Student: The target is a YkgJ family cysteine cluster protein from a Thermoprotei archaeon.

Target sequence: MTLTRRVWESCVLKYLKKDLFKDMFRCLKCAKCCYETEMILLKSDIARLKALGYDLNKVAIKVNNYYQLRNINGHCVFLDEKTKLCKIYEHRPLGCRLYPIVIDIEELKVTVDSECPAAYTVTVEDIIKNRDLILKVLNELREMNII

Starting minibinder: QPRRRAPFRPVDRSGLTRREEADGATFYYDDDGRYSYDFSLIDVLRRGADDDDDSEEVRRILALLRRRLAQ

Folding the sequences together gives this model.
Amino acid sequence: MTLTRRVWESCVLKYLKKDLFKDMFRCLKCAKCCYETEMILLKSDIARLKALGYDLNKVAIKVNNYYQLRNINGHCVFLDEKTKLCKIYEHRPLGCRLYPIVIDIEELKVTVDSECPAAYTVTVEDIIKNRDLILKVLNELREMNII
Amino acid sequence: QPRRRAPFRPVDRSGLTRREEADGATFYYDDDGRYSYDFSLIDVLRRGADDDDDSEEVRRILALLRRRLAQ
């Protein structure tokens, strides 16, 4: 009971205390999200990667009717393991930009991945601020016939 | 080892065995302070809609998602 209440208070307080984390999510750059990625590349992601000069066949794999980020030695091709940084951080696929916010299209939910050590910093306000990005992702998935 | 999060799929919450509800969200947590929560995708899309164009686009997406769930 006491431990459960402490955990509940910690989670709810961070969820409700928008003033404490006004700009909210703070990536700790731990790179955990970049190991064994299955990140789908949207059409806009593909266009952006090509504009940066990447060969899609070297940085992605084709799965049925869409592309996913390629893994090399168990991690995303863009992860620099020495620095724990994404080589294209400012140009990340949209799904990577949302992480640790995850869209669950099977249950119609927006959730937060507990594997991210900074997940506790994500608030409802962060999710609402990303509404337009979430909608853009859903529209691209529809255009790609994934949903 | 479990695979990392694939985008747009259910998040693995195995091990987060406690749950509570507050303010329209469902929290999943353990005794170590790890937690996850979910919020209705429908509510997120509707809550942010400010004008007619956004509402129409949201309506189309919601109709598609509801049809997918009926399968």

Tutor: Every structure here, and every gain, loss or lack of effect, is computed rather than measured.

Student: What does E21→V do, in the binder's first strand?

Tutor: It is predicted to be neutral. The glutamate has no stable partner on the target, while the valine rests against target Y15. A small nonpolar side chain suits an aromatic neighbour, but the new contact brings no clear advantage. The starting design remains the incumbent, the best so far and the basis for the next step.

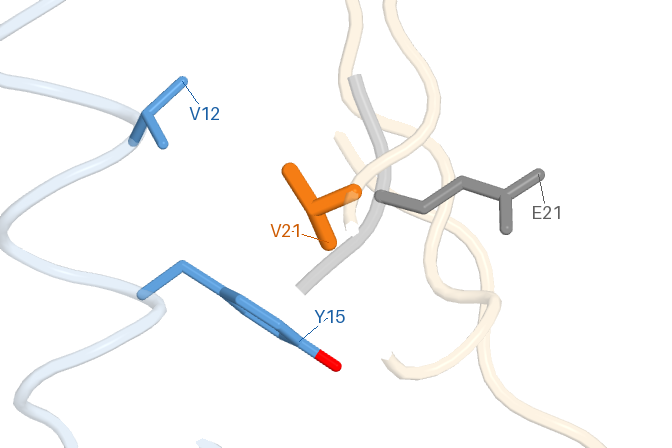
E21→V near target V12 and Y15, with the old side chain gray, the new one orange and target residues blue. Each close-up shows one of several predicted models, with close polar atoms joined by dashes; the text goes by what most predictions agree on, which may be fewer bonds.

Student: And D54→G, in the binder's second helix?

Tutor: Predicted binding is about the same. Glycine gives up the aspartate's salt bridge to target R131, which suggests that this charge pair contributes little overall. The incumbent keeps D54.

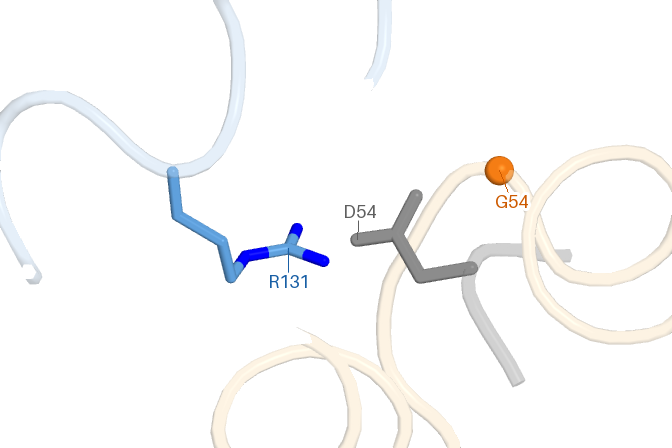
D54→G beside target R131.

Student: What about reversing a charge in a binder loop with D31→K?

Tutor: The calculation has no preference, so the change is set aside. Neither side chain makes lasting contact with the target, which probably explains why either charge is acceptable.

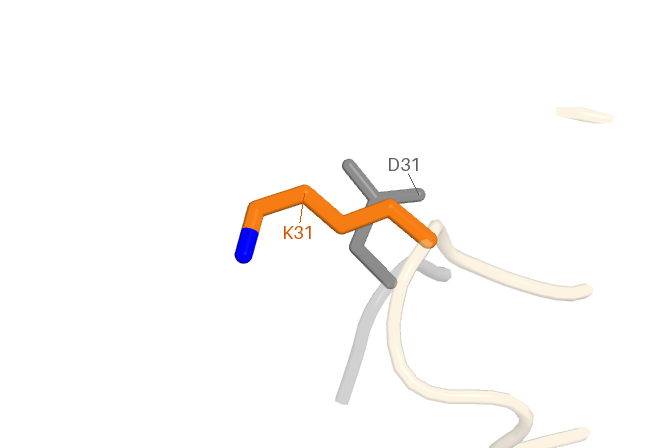
D31→K, with the old binder overlaid on the new pose and no target residue near enough to draw.

Student: How does I61→M fare, in the second helix?

Tutor: It is predicted to be beneficial, and M61 enters the incumbent. Both side chains lie against L135, L138 and N139 on a target helix, so the contacts alone don't explain the gain. Unbranched, flexible methionine may fit that surface more comfortably, and it generally suits a helix better than isoleucine does.

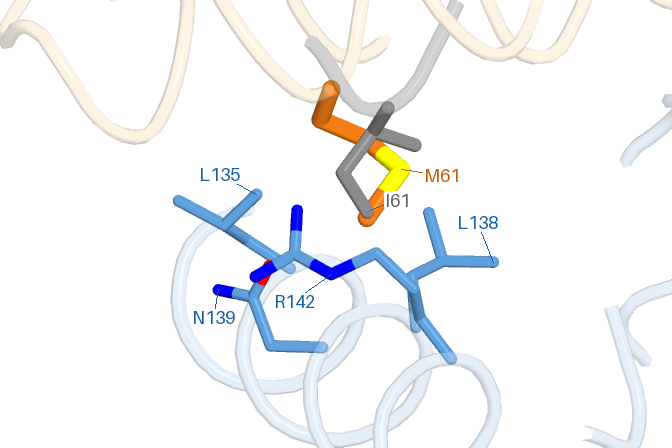
I61→M with target L135, L138, N139 and R142.

Student: What happens with M61→R at the same position?

Tutor: Predicted binding is weaker. Arginine loses the hold on target L135, L138 and N139, and the binder settles into a different pose. A charged group is presumably a poor match for those leucines. Methionine stays.

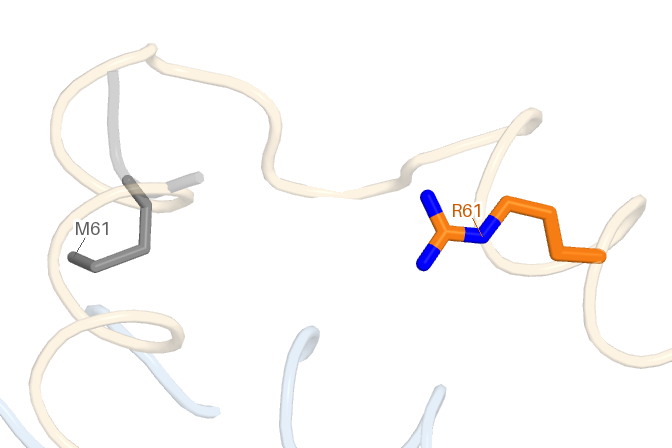
M61→R, with the old binder superimposed on the new pose and no target residue within drawing range.

Student: And D38→E, in the binder's third strand?

Tutor: That step is neutral in the calculation and isn't adopted. Glutamate preserves the packing and salt bridge with target K109 and also reaches target T111. Meanwhile binder R13 loses its hydrogen bond to T111. Either acid seems to serve here.

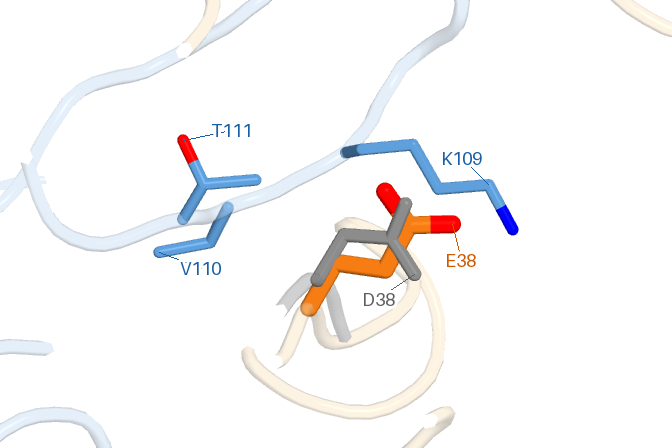
D38→E alongside target K109, V110 and T111.

Student: What does L41→E do, in the first helix?

Tutor: It is predicted to be strongly deleterious, so L41 stays. The leucine nestles among target L108, K109, V110 and L138, and its backbone hydrogen-bonds to that of L108. With glutamate, the binder cannot be placed reliably, so there are no new contacts to describe. The likely cause is the cost of burying a charge in a largely hydrophobic site.

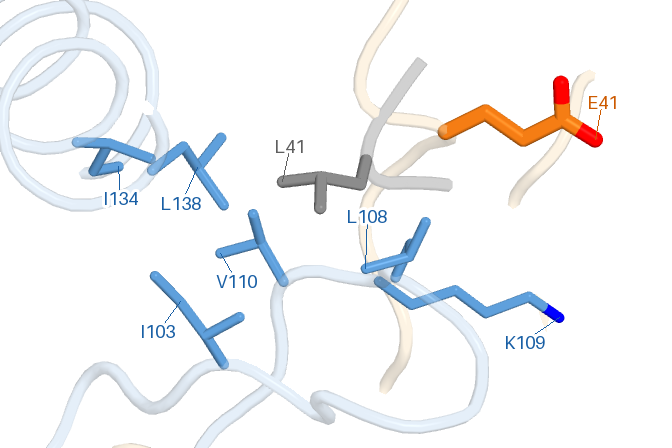
L41→E among target I103, L108, K109, V110, I134 and L138.

Student: How about A49→L, in the loop between the binder's helices?

Tutor: The predicted effect is negligible. Alanine only grazes target R131, and leucine does no more, so the extra bulk apparently finds nothing to fill. The incumbent is unchanged.

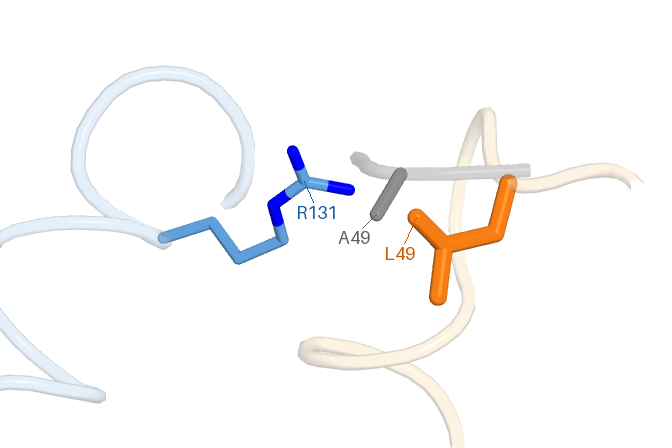
A49→L near target R131.

Student: And R47→F, back in the first helix?

Tutor: Predicted binding holds level, and R47 is retained. Both residues lean on target I128. That contact may need only some nonpolar surface, which either arginine's long stem or a phenyl ring can supply.

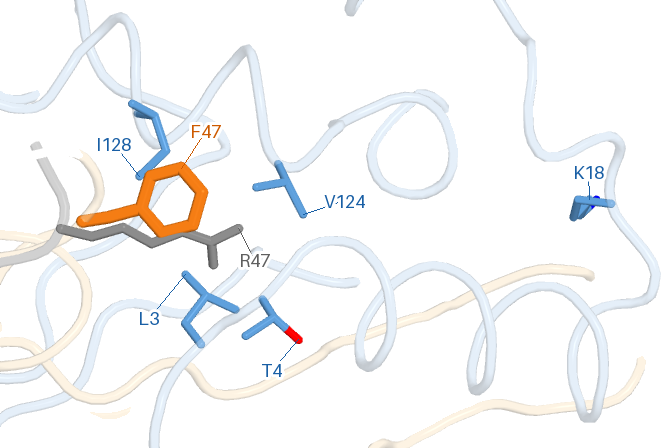
R47→F with target L3, T4, K18, V124 and I128.

Student: What comes of F8→Y, in the binder's N-terminal loop?

Tutor: On this incumbent it is predicted to be neutral, and it isn't taken up. Either ring sits against target I40, I105, V137 and L141. Tyrosine keeps the backbone hydrogen bond to target I103 and adds one to I105, but its hydroxyl has no evident partner.

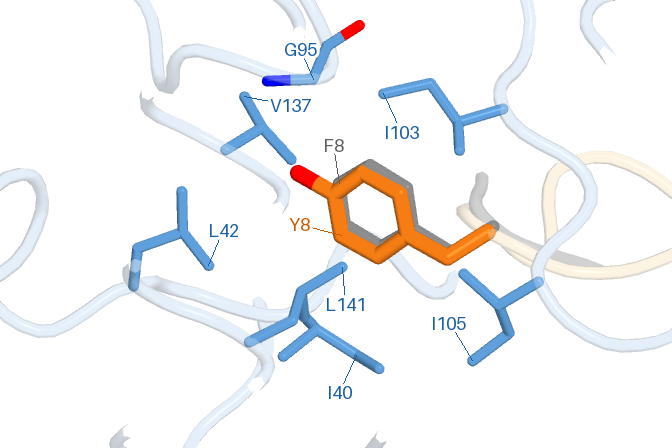
F8→Y amid target I40, L42, G95, I103, I105, V137 and L141.

Student: What about L65→K, in the second helix?

Tutor: The calculation disfavors it. Lysine still touches target L108, as leucine does, but the binder repositions, and its N-terminal loop loses a salt bridge to target E38 and packing with M39 and Y99. A fully nonpolar neighbour probably suits L108 better. The incumbent keeps L65.

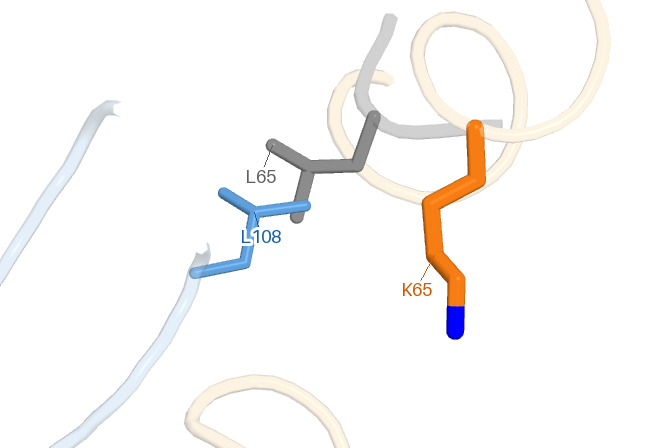
L65→K beside target L108, with the old binder overlaid on the new pose.

Student: And M61→W, in that same helix?

Tutor: Its predicted effect is neutral, so methionine remains. Tryptophan still covers target L135 and L138, hydrogen-bonds to N139 and extends to R142 and I147. The site evidently has room for a large uncharged residue, though touching more of the target need not improve a design.

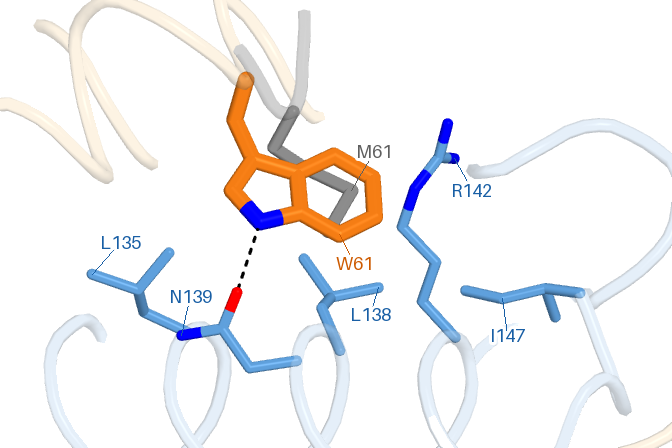
M61→W against target L135, L138, N139, R142 and I147.

Student: How does Y29→E do, in the binder's second strand?

Tutor: It makes no appreciable difference to predicted binding. The tyrosine's contact with target T4 disappears and glutamate finds no replacement, so that contact looks dispensable. Y29 stays in the incumbent.

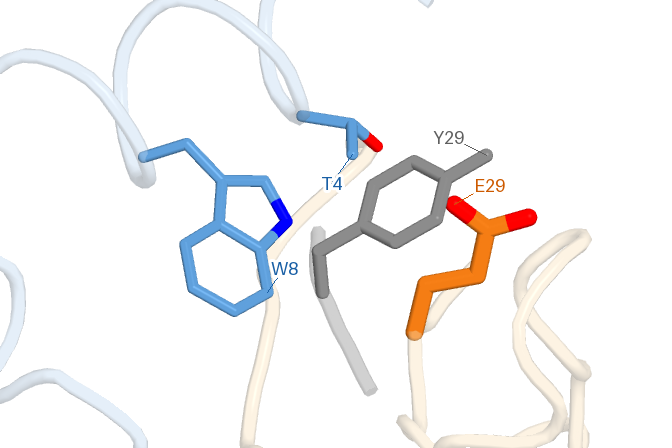
Y29→E near target T4 and W8.

Student: What does L64→F do, in the second helix?

Tutor: Predicted binding is stronger, and F64 joins M61 in the incumbent. Leucine touches only target R142, whereas the broader ring spans R142 and I147, a plausible source of the gain. The N-terminal loop also adjusts: binder P7 gains a backbone hydrogen bond to target I103, and binder F8 leaves target I105 and meets L42. Those loop shifts also accompany the neutral M61→W, so they are unlikely to be the whole explanation.

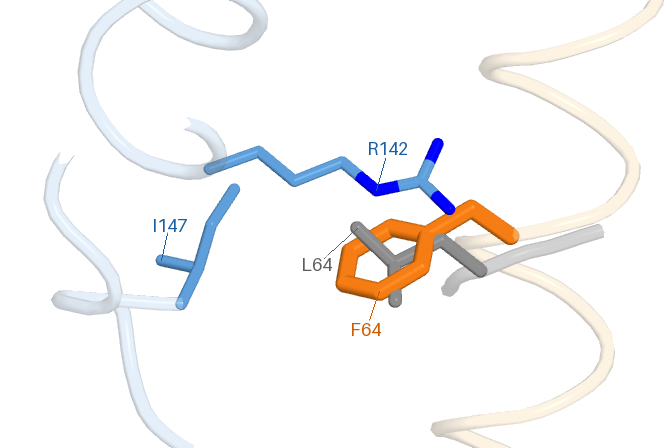
L64→F with target R142 and I147.

Student: And F8→Y on this incumbent?

Tutor: Now the calculation favors it, and Y8 is carried forward. The phenylalanine here already lies by target L42 and G95, as well as I40, I103, V137 and L141. Tyrosine keeps all but I40 and adds a hydrogen bond to the backbone of G95. The adjusted loop seems to offer the hydroxyl a partner it lacks in the earlier step, so the value of a change can depend on the rest of the design.

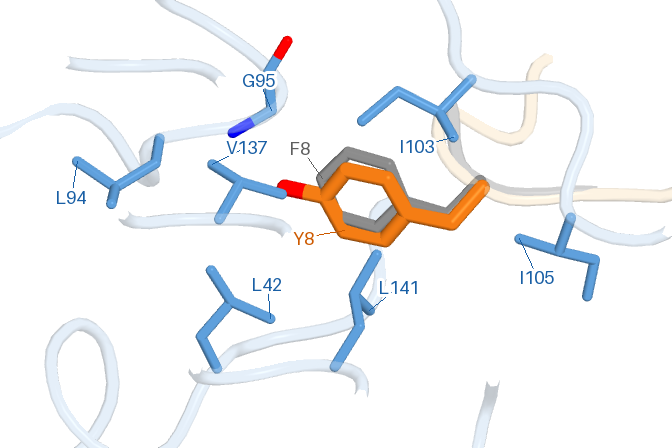
F8→Y surrounded by target L42, L94, G95, I103, I105, V137 and L141.

Student: What about Y37→F, in the third strand?

Tutor: The predicted effect is negative. Tyrosine lies against target Y15 and V124, with a hydrogen bond from its backbone to T111. Phenylalanine instead contacts target V112, V122, T123 and I127, pairing its backbone with V112, and binder Y8 loses touch with target L42. The hydroxyl may help determine where the ring sits, though it has no hydrogen bond to the target in the incumbent. Y37 stays.

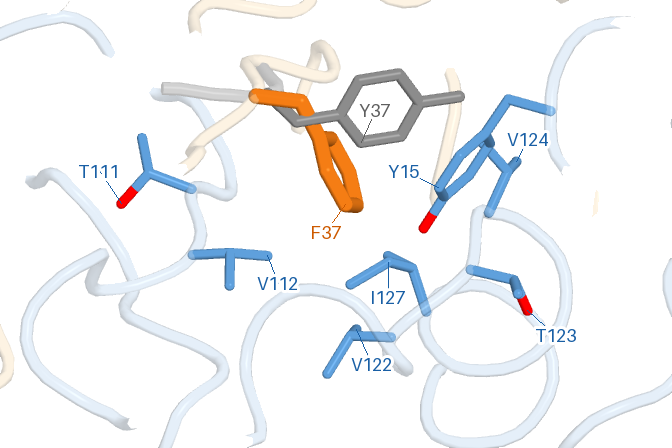
Y37→F with target Y15, T111, V112, V122, T123, V124 and I127.

Student: And R9→S, in the N-terminal loop?

Tutor: It is predicted to be deleterious, so R9 is kept. Both residues make the same backbone hydrogen bonds with target I103 and I105, leaving no local explanation. Nearby, however, binder P2, R3 and R5 lose contacts with target E36, E115 and K32, respectively. Arginine may help hold the loop in shape.

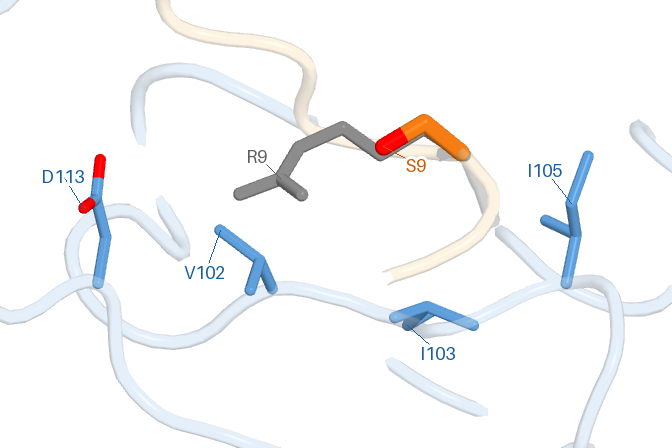
R9→S beside target V102, I103, I105 and D113.

Student: How does Y35→Q fare, in the third strand?

Tutor: The calculation rates it level with the incumbent, which stands. Tyrosine contacts target S114 and hydrogen-bonds to the backbone of Y120, while glutamine has no persistent partner. Gains along the strand may compensate, as binder Y37 reaches target I127 and binder D38 forms a salt bridge with target K109.

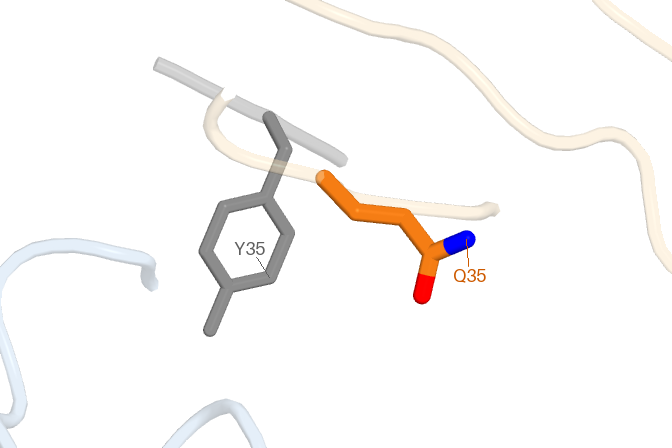
Y35→Q, with the old binder laid over the new pose and no target residue close enough to show.

Student: And D38→T, on the same strand?

Tutor: This step weakens predicted binding, and D38 remains. Threonine still touches target K109 but lacks the aspartate's hydrogen bond to target T111. Since glutamate is tolerated on an earlier incumbent, the position seems to prefer a carboxylate, which can accept hydrogen bonds and complement the nearby lysine.

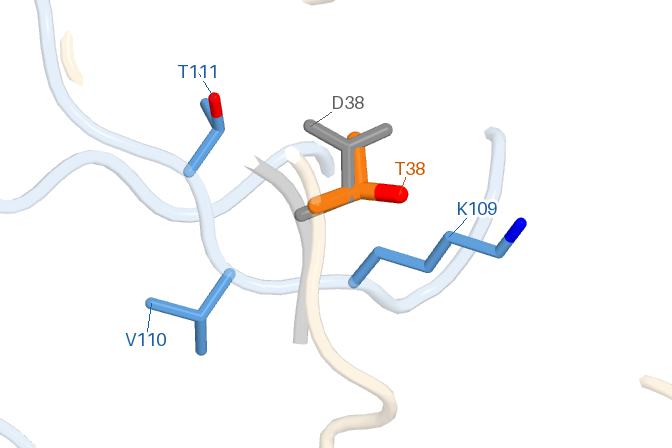
D38→T next to target K109, V110 and T111.

Student: Which design comes out best overall?

Tutor: The one carrying F8→Y/I61→M/L64→F. The calculation favors it over the start by a wide margin, and its interface is modelled with confidence.

Final sequence: QPRRRAPYRPVDRSGLTRREEADGATFYYDDDGRYSYDFSLIDVLRRGADDDDDSEEVRRMLAFLRRRLAQ

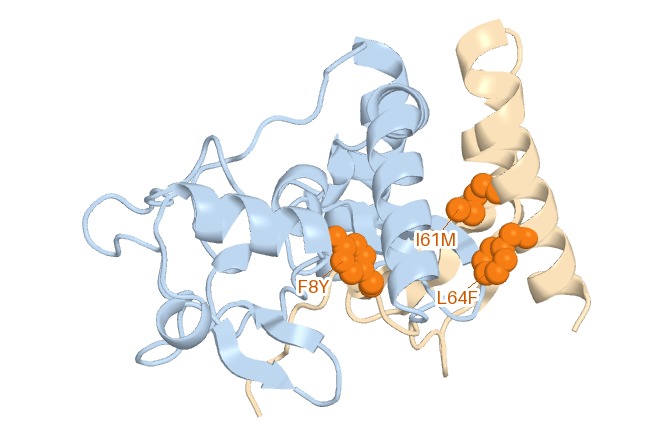
The whole final complex, with the target pale blue, the binder pale orange and side chains that differ from the start as orange spheres.

Student: So what does this target want from a binder?

Tutor: The predictions favor hydrophobic coverage of target L108, V110, L135 and L138, supplied by binder L41, M61 and L65, with F64 extending it to target R142 and I147. At binder position 61, methionine is preferred to isoleucine, and tryptophan does about as well as methionine.

In the binder's N-terminal loop, they favor arginine over serine at 9, where the backbone pairs with target I103 and I105. They also favor tyrosine at 8 once F64 is present, apparently because it can then hydrogen-bond to target G95. Along the binder's third strand, they prefer tyrosine to phenylalanine at 37, and an acid at 38 beside target K109 and T111.

Binder positions 21, 29, 31, 35, 47, 49 and 54 each tolerate the one change tried, without gain. What the predictions argue against is charge on the binder's hydrophobic face: arginine at 61, lysine at 65 and, above all, glutamate at 41.